# Mutations in a nanobody designed against a Skermania SRPBCC family protein

Target, an SRPBCC family protein from Skermania: MVEIHVVEVTDAPVEIAFDYVANYENFPKFMYGMSALKPTTPDNTRGLGATFEGGMQLGPVHLKSTVETIEYEENKVLAVDSIKGFDVDMKFKFTPVDEHHAEVDAYVTYRLPGGIAGKALGKTIEPFVKIAVKYSTHELKKQIAEQYEQRKAG

Starting nanobody (VHH), numbered sequentially like the target: QVQLVESGGGLVQAGDSLRLSCAASGRTSDDDADGWFRQALGKEREFVAVIIWKFDFTYYTDSVKGRFTISRDNAKNTVYLQMNSLKPEDTAVYYCARGRFRKGFNFIDESAYDYWGQGTQVTVSS

Backbone model:
């Protein structure tokens, strides 16, 4: 089991930061190597029970999962757990810092298959998981700030 | 276009240090990824280290981790590989390479890099 925790202060109010992450269409924009998410619950694409199929390219490896939103509280928390495919969970917590800034805590947990094949997979993806964390953190902060600037201008 | 020129190779004894330089000419970008690869006689070229400028990200192959350090000097458009505690197994021609970081960039795979230097020989005697 691999656990990743990232903390960033975004240059936007908590409402903007949360809204950006809660829109499934934005995940490929900031998540390293991620393909477009396909809703498998088309009548619910935002909130508890919303389910999506997606994939992530990590170097030579393509990983696919179906994830379900298992925690959702407006402006506070969004969490998804995998229900099919590669075993991964993600959780985002949002905390206001001030009128123009919000802290985003991102938690990612993934589990490898057992045995030699799982060890080989883990070793193969590790370098790309590391750059994925750096890239995704950078892009998330950038994209949230850009959305805030657009709303202020418009 | 980008041209890459390695320097700093040579013959040293086990335990010694060397610093390789990769001088780049031409335009630079924050999206540049600079790598070092090496090829020992009779073997395929293998990944050694990468630095991705925009994210201040570095990664090393296991056999050099803790001994080698990749770094850069933006003002000189130069990438360095500091090689400490050298072993005979480090003997190889060392190449620098530059590619553009993008979604799905496989920095371990030499085919992901667009520009290559001609190489500099490092020989480590026992």
């Amino acid at each position: 089991m691999v656990e990743i925790h990232v903390v960033e202060v975004t240059d936007a109010p908590v409402e903007i930061a949360f809204d950006y992450v809660a829109n499934y269409e934005n995940f490929p924009k900031f998540m390293y190597g991620m393909s477009a998410l396909k809703p498998t619950t088309p009548d619910n694409t935002r909130g508890l029970g919303a389910t999506f199929e997606g994939g992530m390219q990590l170097g030579p490896v393509h990983l696919k999962s179906t994830v379900e939103t298992i925690e959702y509280e407006e402006n506070k928390v969004l969490a998804v757990d995998s229900i099919k495919g590669f075993d991964v969970d993600m959780k985002f917590k949002f905390t206001p810092v001030d009128e123009h800034h919000a802290e985003v805590d991102a938690y990612v947990t993934y589990r490898l298959p057992g045995g030699i094949a799982g060890k080989a997979l883990g070793k193969t993806i590790e370098p790309f998981v590391k750059i994925a964390v750096k890239y995704s953190t950078h892009e998330l902060k950038k994209q949230i700030a850009e959305q805030y600037e657009q709303r202020k201008a418009g | 276009q980008v041209q890459l020129v390695e320097s700093g190779g040579g013959l040293v004894q086990a335990g010694d240090s060397l610093r390789l330089s990769c001088a780049a000419s031409g335009r630079t970008s924050d999206d540049d990824a600079d790598g070092w690869f090496r090829q020992a006689l009779g073997k395929e070229r293998e990944f050694v280290a990468v630095i991705i400028w925009k994210f201040d990200f570095t990664y090393y192959t296991d056999s050099v981790k803790g001994r080698f350090t990749i770094s850069r000097d933006n003002a000189k458009n130069t990438v360095y590989l500091q090689m400490n505690s050298l072993k005979p197994e480090d003997t190889a021609v060392y190449y620098c390479a530059r590619g553009r970081f993008r979604k799905g960039f496989n920095f371990i795979d030499e085919s992901a890099y667009d520009y290559w230097g001609q190489g500099t020989q490092v020989t480590v005697s026992s």

All structures and changes in binding described here were predicted by calculation, and none was measured.

## Round 1: Y to H at position 59, F to Y at positions 105 and 107

Three nanobody residues changed together. Y59 in CDR2 had rested against the target's P127 and K130. In CDR3, F105 had made a backbone hydrogen bond to target Y32, and F107 had contacted P127, F128 and I131. The calculation disfavored the combination.

H59 reached only P127, Y105 kept the backbone bond, and Y107 hydrogen-bonded to the P127 backbone while still touching F128 and I131. Reduced packing may have outweighed the new bond, but no mutation was tested separately.

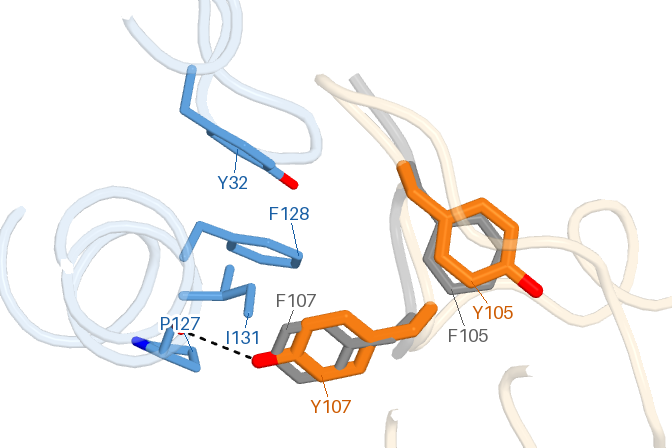
F to Y at positions 107 and 105 (old side chains gray, new ones orange), with target Y32, P127, F128 and I131 in blue. These views use one predicted model apiece and draw its polar contacts as dashes; only those that persist from model to model count as bonds in the text.

## Round 2: I to S at position 108

Serine replaced the CDR3 residue I108, which had lain against the target's P127 and F128. This was strongly disfavored by the calculation. S108 only grazed F128, suggesting that a small polar side chain left this hydrophobic helix surface poorly covered.

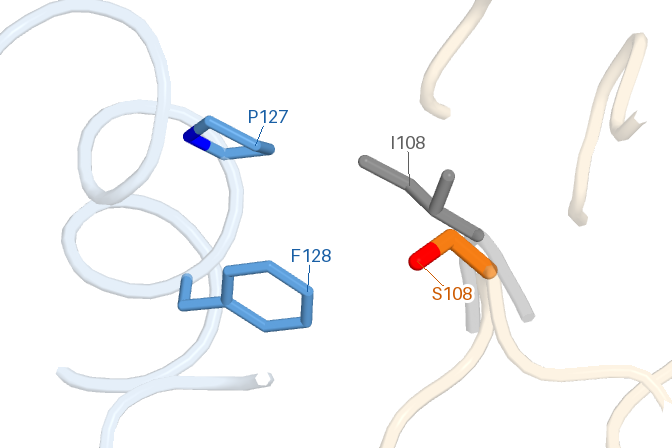
I to S at position 108, beside target P127 and F128.

## Round 3: N to K at position 106

N106 in CDR3, in contact with the target's G59 and F128, became lysine. The calculation strongly disfavored the mutation, and the nanobody could no longer be placed reliably. A long, charged side chain probably suited this uncharged site badly.

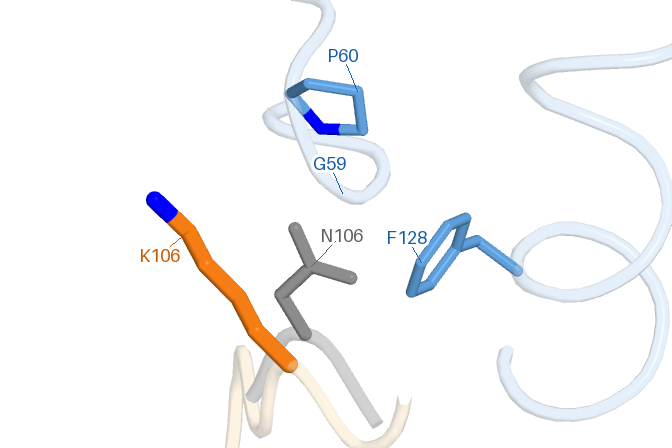
N to K at position 106, with target G59, P60 and F128.

## Round 4: K to Q at position 54

Glutamine replaced K54, a CDR2 residue that had only brushed the target's H138. The mutation was disfavored. Q54 touched H138 just as lightly, so the contacts did not explain the result.

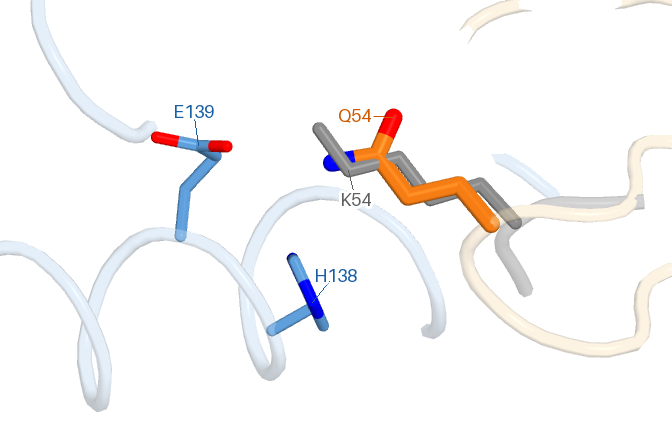
K to Q at position 54, near target H138 and E139.

## Round 5: F to Y at position 55

F55 in CDR2, which had sat against I131, K134, Y135 and H138 on a target helix, became tyrosine. The calculation favored this mutation, and the variant became the working design.

Y55 lost I131, kept the other contacts and hydrogen-bonded to the target's E139. The likely advantage was that the ring still covered the helix while its added hydroxyl reached a carboxylate.

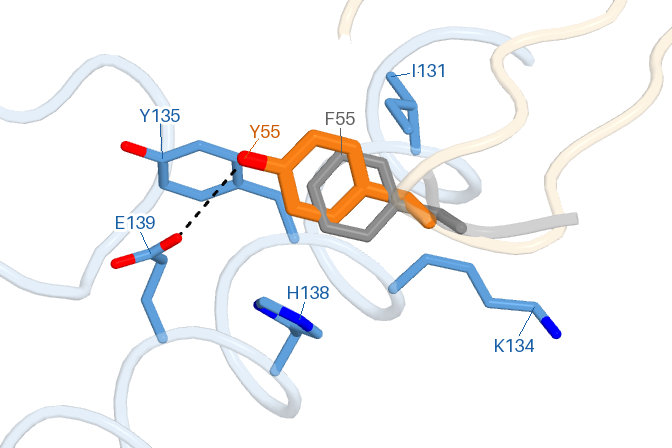
F to Y at position 55, with target I131, K134, Y135, H138 and E139.

## Round 6: W to D at position 53, D to R at position 56, K to P at position 103

Two mutations fell in CDR2, where W53 had no persistent target contact and D56 had formed a salt bridge and a backbone hydrogen bond with target K134. The third replaced K103 in CDR3, which had skimmed target G33 and M34. The set was favored, and all three were carried forward.

D53 remained out of contact and R56 only grazed K134, but P103 settled against the target's Y32 and Y135. The nanobody's G104 gained a backbone hydrogen bond to Y32, and its K54 no longer lay near the like charge of target K142. Proline may have stiffened the loop and fitted the aromatic rings well enough to offset the lost salt bridge, although its contribution was not isolated.

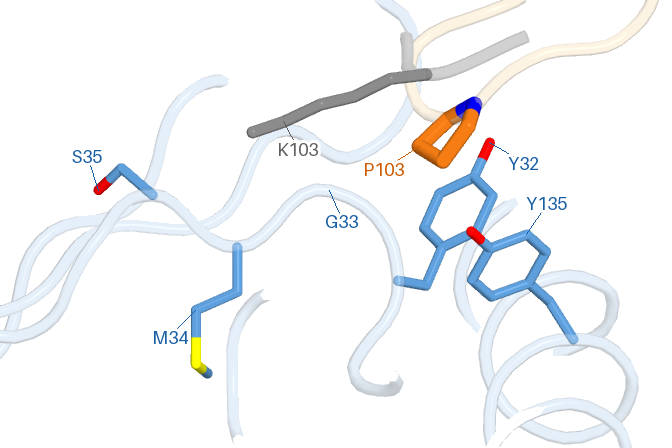
K to P at position 103, with target Y32, G33, M34, S35 and Y135.

## Round 7: Y to R at position 55, F to L at position 101, N to A at position 106

Before these mutations, Y55 had contacted the target's K134, Y135, H138 and E139, F101 in CDR3 had lain against Y32, I131 and Y135, and N106 had touched F128. The calculation strongly disfavored the trio and gave no dependable binding arrangement. Removing two interface rings at once was a plausible cause, though the blame could not be divided.

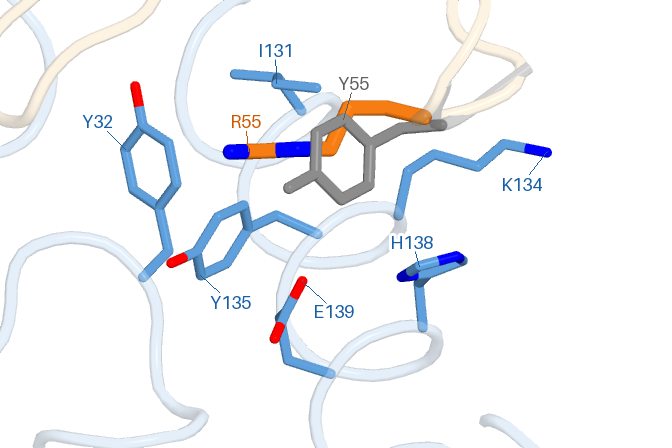
Y to R at position 55, overlaid on the earlier design's pose, with target Y32, I131, K134, Y135, H138 and E139.

## Round 8: F to Y at position 101

Tyrosine replaced F101, whose ring had met the target's Y32, I131 and Y135. This mutation was disfavored. Y101 kept Y32 and I131 but lost Y135, while the nanobody's Y55 picked up I131. Unlike at position 55, the hydroxyl found no hydrogen-bond partner on the target and may have displaced the ring.

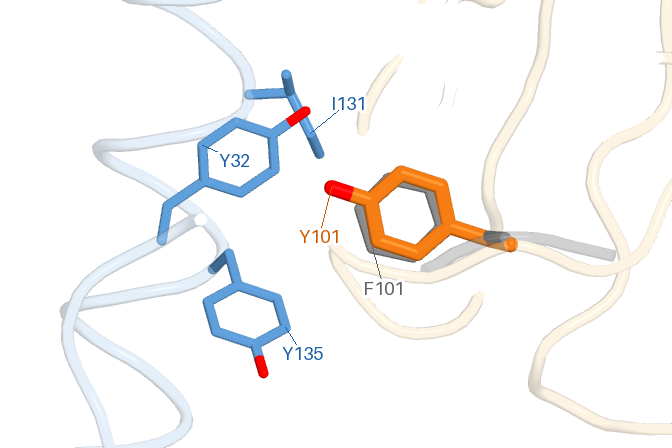
F to Y at position 101, among target Y32, I131 and Y135.

## Round 9: Y to A at position 59

Y59, which in the working design hydrogen-bonded to the target's E126 and leaned on P127 and K130, was shortened to alanine. The calculation strongly disfavored it.

A59 made no lasting target contact. In CDR3, N106 also lost target F128 and I108 lost P127. A new contact between Y55 and target I131, and relief of the like-charge approach between framework K65 and target K130, evidently did not compensate. The tyrosine probably helped to seat both loops.

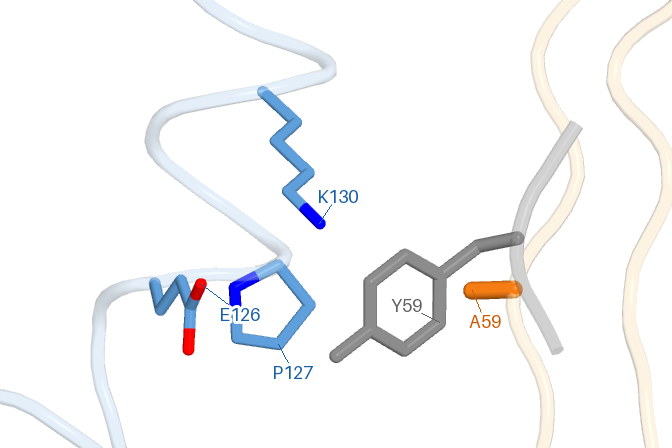
Y to A at position 59, with target E126, P127 and K130.

## Round 10: K to Y at position 54, G to S at position 104, N to L at position 106

Of the residues mutated, K54 had brushed the target's H138, G104 had made a backbone hydrogen bond to Y32, and N106 had touched F128. The calculation was essentially indifferent to the combination, and the working design was retained.

Y54 rested against H138 and L106 against G59 and F128. S104 lost its target contact, but P103 now made a backbone bond to Y32, while I108 slipped off P127. Gains and losses may have cancelled.

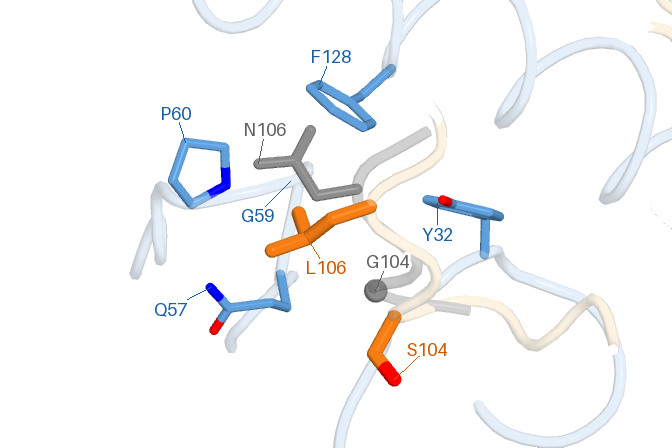
N to L at position 106 and G to S at position 104, with target Y32, Q57, G59, P60 and F128.

## Round 11: Y to R at position 55, Y to F at position 59, I to T at position 108

Besides their packing, Y55 and Y59 had hydrogen-bonded to the target's E139 and E126, respectively, and I108 had covered P127 and F128. Replacing all three was strongly disfavored, and the modelled placement became uncertain. Losing both tyrosine hydroxyls and some hydrophobic bulk could account for this, but the individual effects remained unknown.

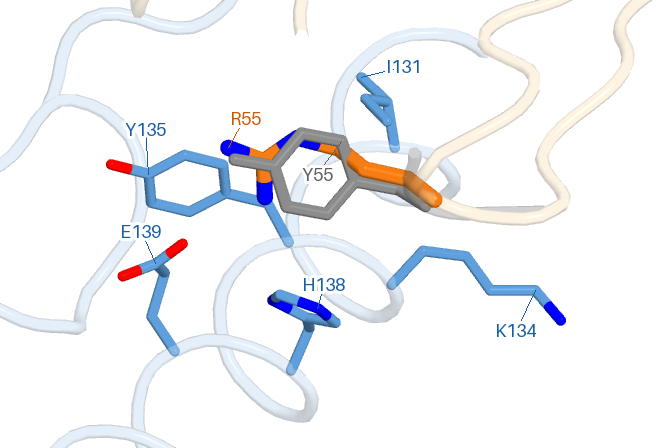
Y to R at position 55, superimposed on the earlier design's pose, with target I131, K134, Y135, H138 and E139.

## Round 12: Y to I at position 55

Isoleucine replaced Y55, which had contacted the target's K134, Y135 and H138 and bonded to E139. The calculation strongly disfavored the exchange.

I55 kept K134 and Y135 but reached neither H138 nor E139. The nanobody's P103 also lost Y135, and I108 lost P127. Hydrophobicity alone seemed insufficient without the length and flat face of a ring.

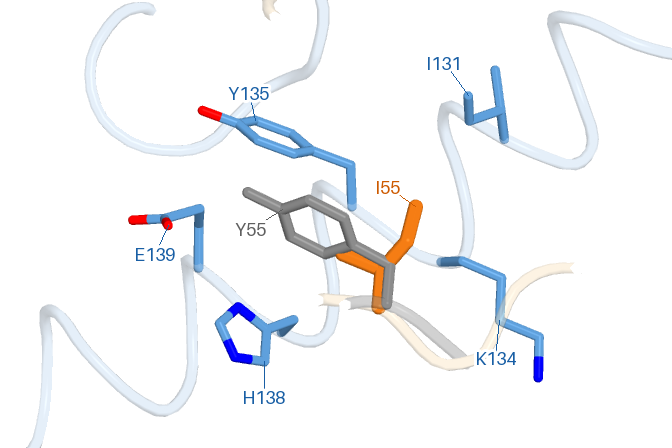
Y to I at position 55, with target I131, K134, Y135, H138 and E139.

## Round 13: I to W at position 108

I108, on the target's P127 and F128, was enlarged to tryptophan. This was disfavored by the calculation. W108 kept those contacts and added T124, but the nanobody's Y59 lost its bond to target E126 and its contact with K130. The bulky ring may have shifted the nanobody, gaining local surface at the expense of CDR2.

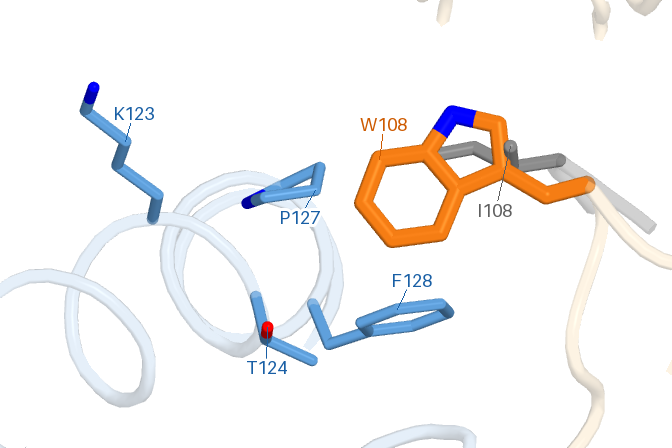
I to W at position 108, with target K123, T124, P127 and F128.

## Round 14: G to A at position 99

Alanine replaced G99, a CDR3 residue with no persistent target contact. The calculation favored the mutation, and it joined the working design.

A99 made no such contact either. However, G104 gained a backbone-to-backbone hydrogen bond with the target's G59, and N106 reached P60. Meanwhile Y55 lost target K134, F101 lost I131, and K54 again approached K142. The benefit was presumably indirect, perhaps because alanine restricted the loop to a shape that fitted the target.

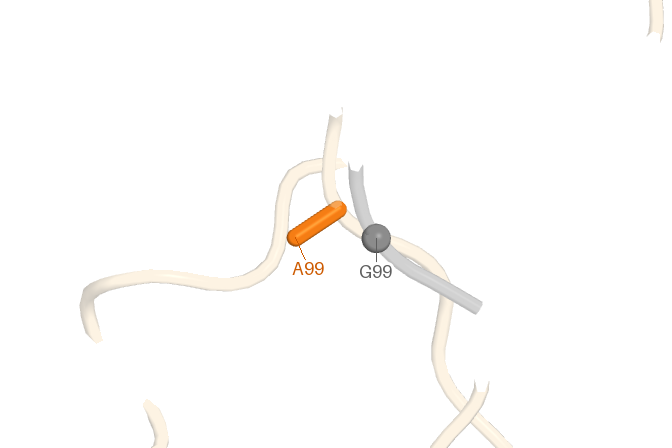
G to A at position 99, with no target residue close enough to be drawn.

## Round 15: Y to V at position 55

Y55, now against the target's Y135 and H138 and still bonded to E139, became valine. The mutation was strongly disfavored.

V55 touched Y135 and H138 but could not bond to E139. The nanobody's I52 lost target I131, which F101 regained, and N106 lost P60. Since phenylalanine had served without a hydroxyl, the missing ring probably mattered as well as the missing bond.

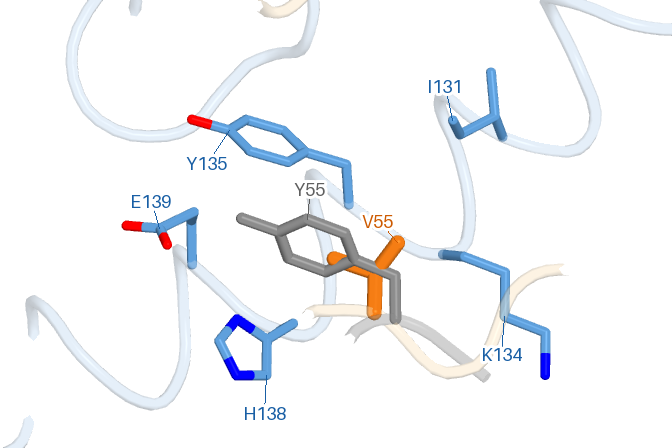
Y to V at position 55, with target I131, K134, Y135, H138 and E139.

## Round 16: Y to D at position 55, P to Y at position 103, N to V at position 106

Y55 had engaged the target's Y135, H138 and E139, P103 had rested on Y32 and Y135, and N106 had met G59, P60 and F128. The calculation strongly disfavored mutating them together and yielded no trustworthy complex. Aspartate may have been repelled by E139, and losing proline may have loosened CDR3, but neither idea was tested alone.

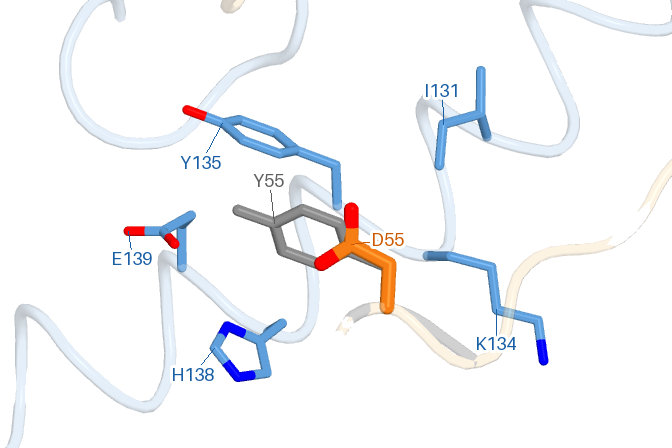
Y to D at position 55, laid onto the earlier design's pose, with target I131, K134, Y135, H138 and E139.

## Round 17: F to N at position 57

Asparagine replaced F57 in CDR2, which had lain across the target's K130 and I131. The mutation was disfavored. N57 touched K134 instead, and the nearby Y59 lost target E126 and K130. The ring had probably both covered nonpolar surface and supported Y59.

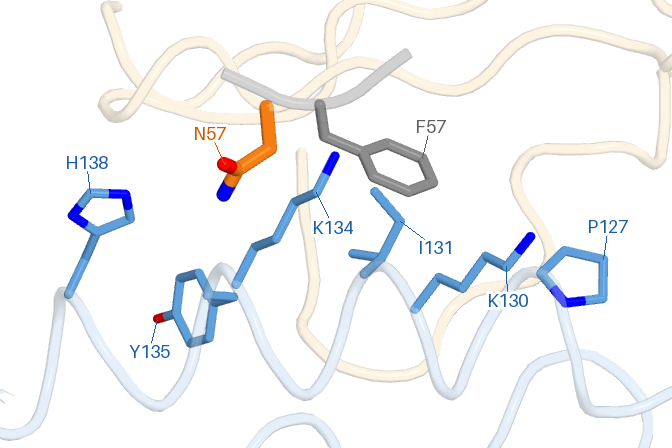
F to N at position 57, with target P127, K130, I131, K134, Y135 and H138.

## Final design

The best design came from round 14 and combined the mutations of rounds 5, 6 and 14. The calculation strongly favored it over the starting nanobody, and its interface was predicted with confidence.

Final sequence: QVQLVESGGGLVQAGDSLRLSCAASGRTSDDDADGWFRQALGKEREFVAVIIDKYRFTYYTDSVKGRFTISRDNAKNTVYLQMNSLKPEDTAVYYCARARFRPGFNFIDESAYDYWGQGTQVTVSS

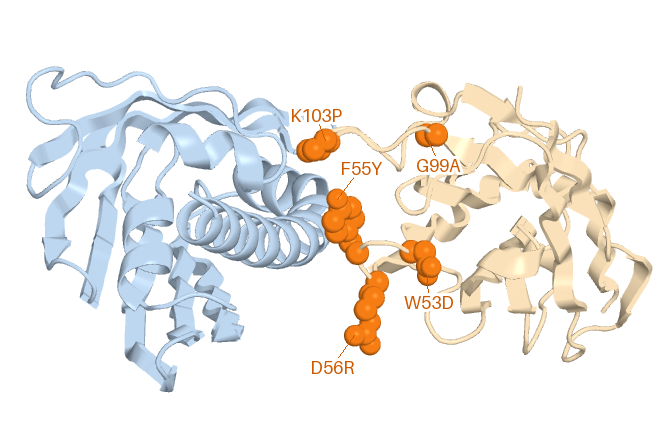
The whole final complex, with the target pale blue, the nanobody pale orange and side chains that differ from the start shown as orange spheres.

## What the predictions favored against this target

The predictions favored a largely aromatic and hydrophobic surface along the target's helical stretch from E126 to E139, with a nanobody tyrosine bonded to the glutamate at each end: Y59 to E126 and Y55 to E139. Between them, phenylalanine was preferred at position 57, over target K130 and I131, and at position 101, against Y32 and Y135. Position 108 did best with a medium-sized hydrophobic side chain on target P127 and F128. I52 and F107 also contacted the helix, though neither was varied alone.

CDR3 additionally met the target's loops, through backbone bonds from G104 and F105 to Y32 and from G104 to G59. Alanine at position 99 and, as part of a combined change, proline at position 103 were favored, possibly for shaping this loop. Position 106 appeared to suit an uncharged residue, with asparagine retained and leucine tolerated in one combination.

The predictions argued against removing the rings at positions 55, 57 and 59, adding a hydroxyl at 101, placing lysine at 106 or glutamine at 54, and making 108 either small and polar or very bulky. Charge pairing alone was a poor guide, since the final design had given up the salt bridge to target K134 and kept nanobody lysines near K130 and K142.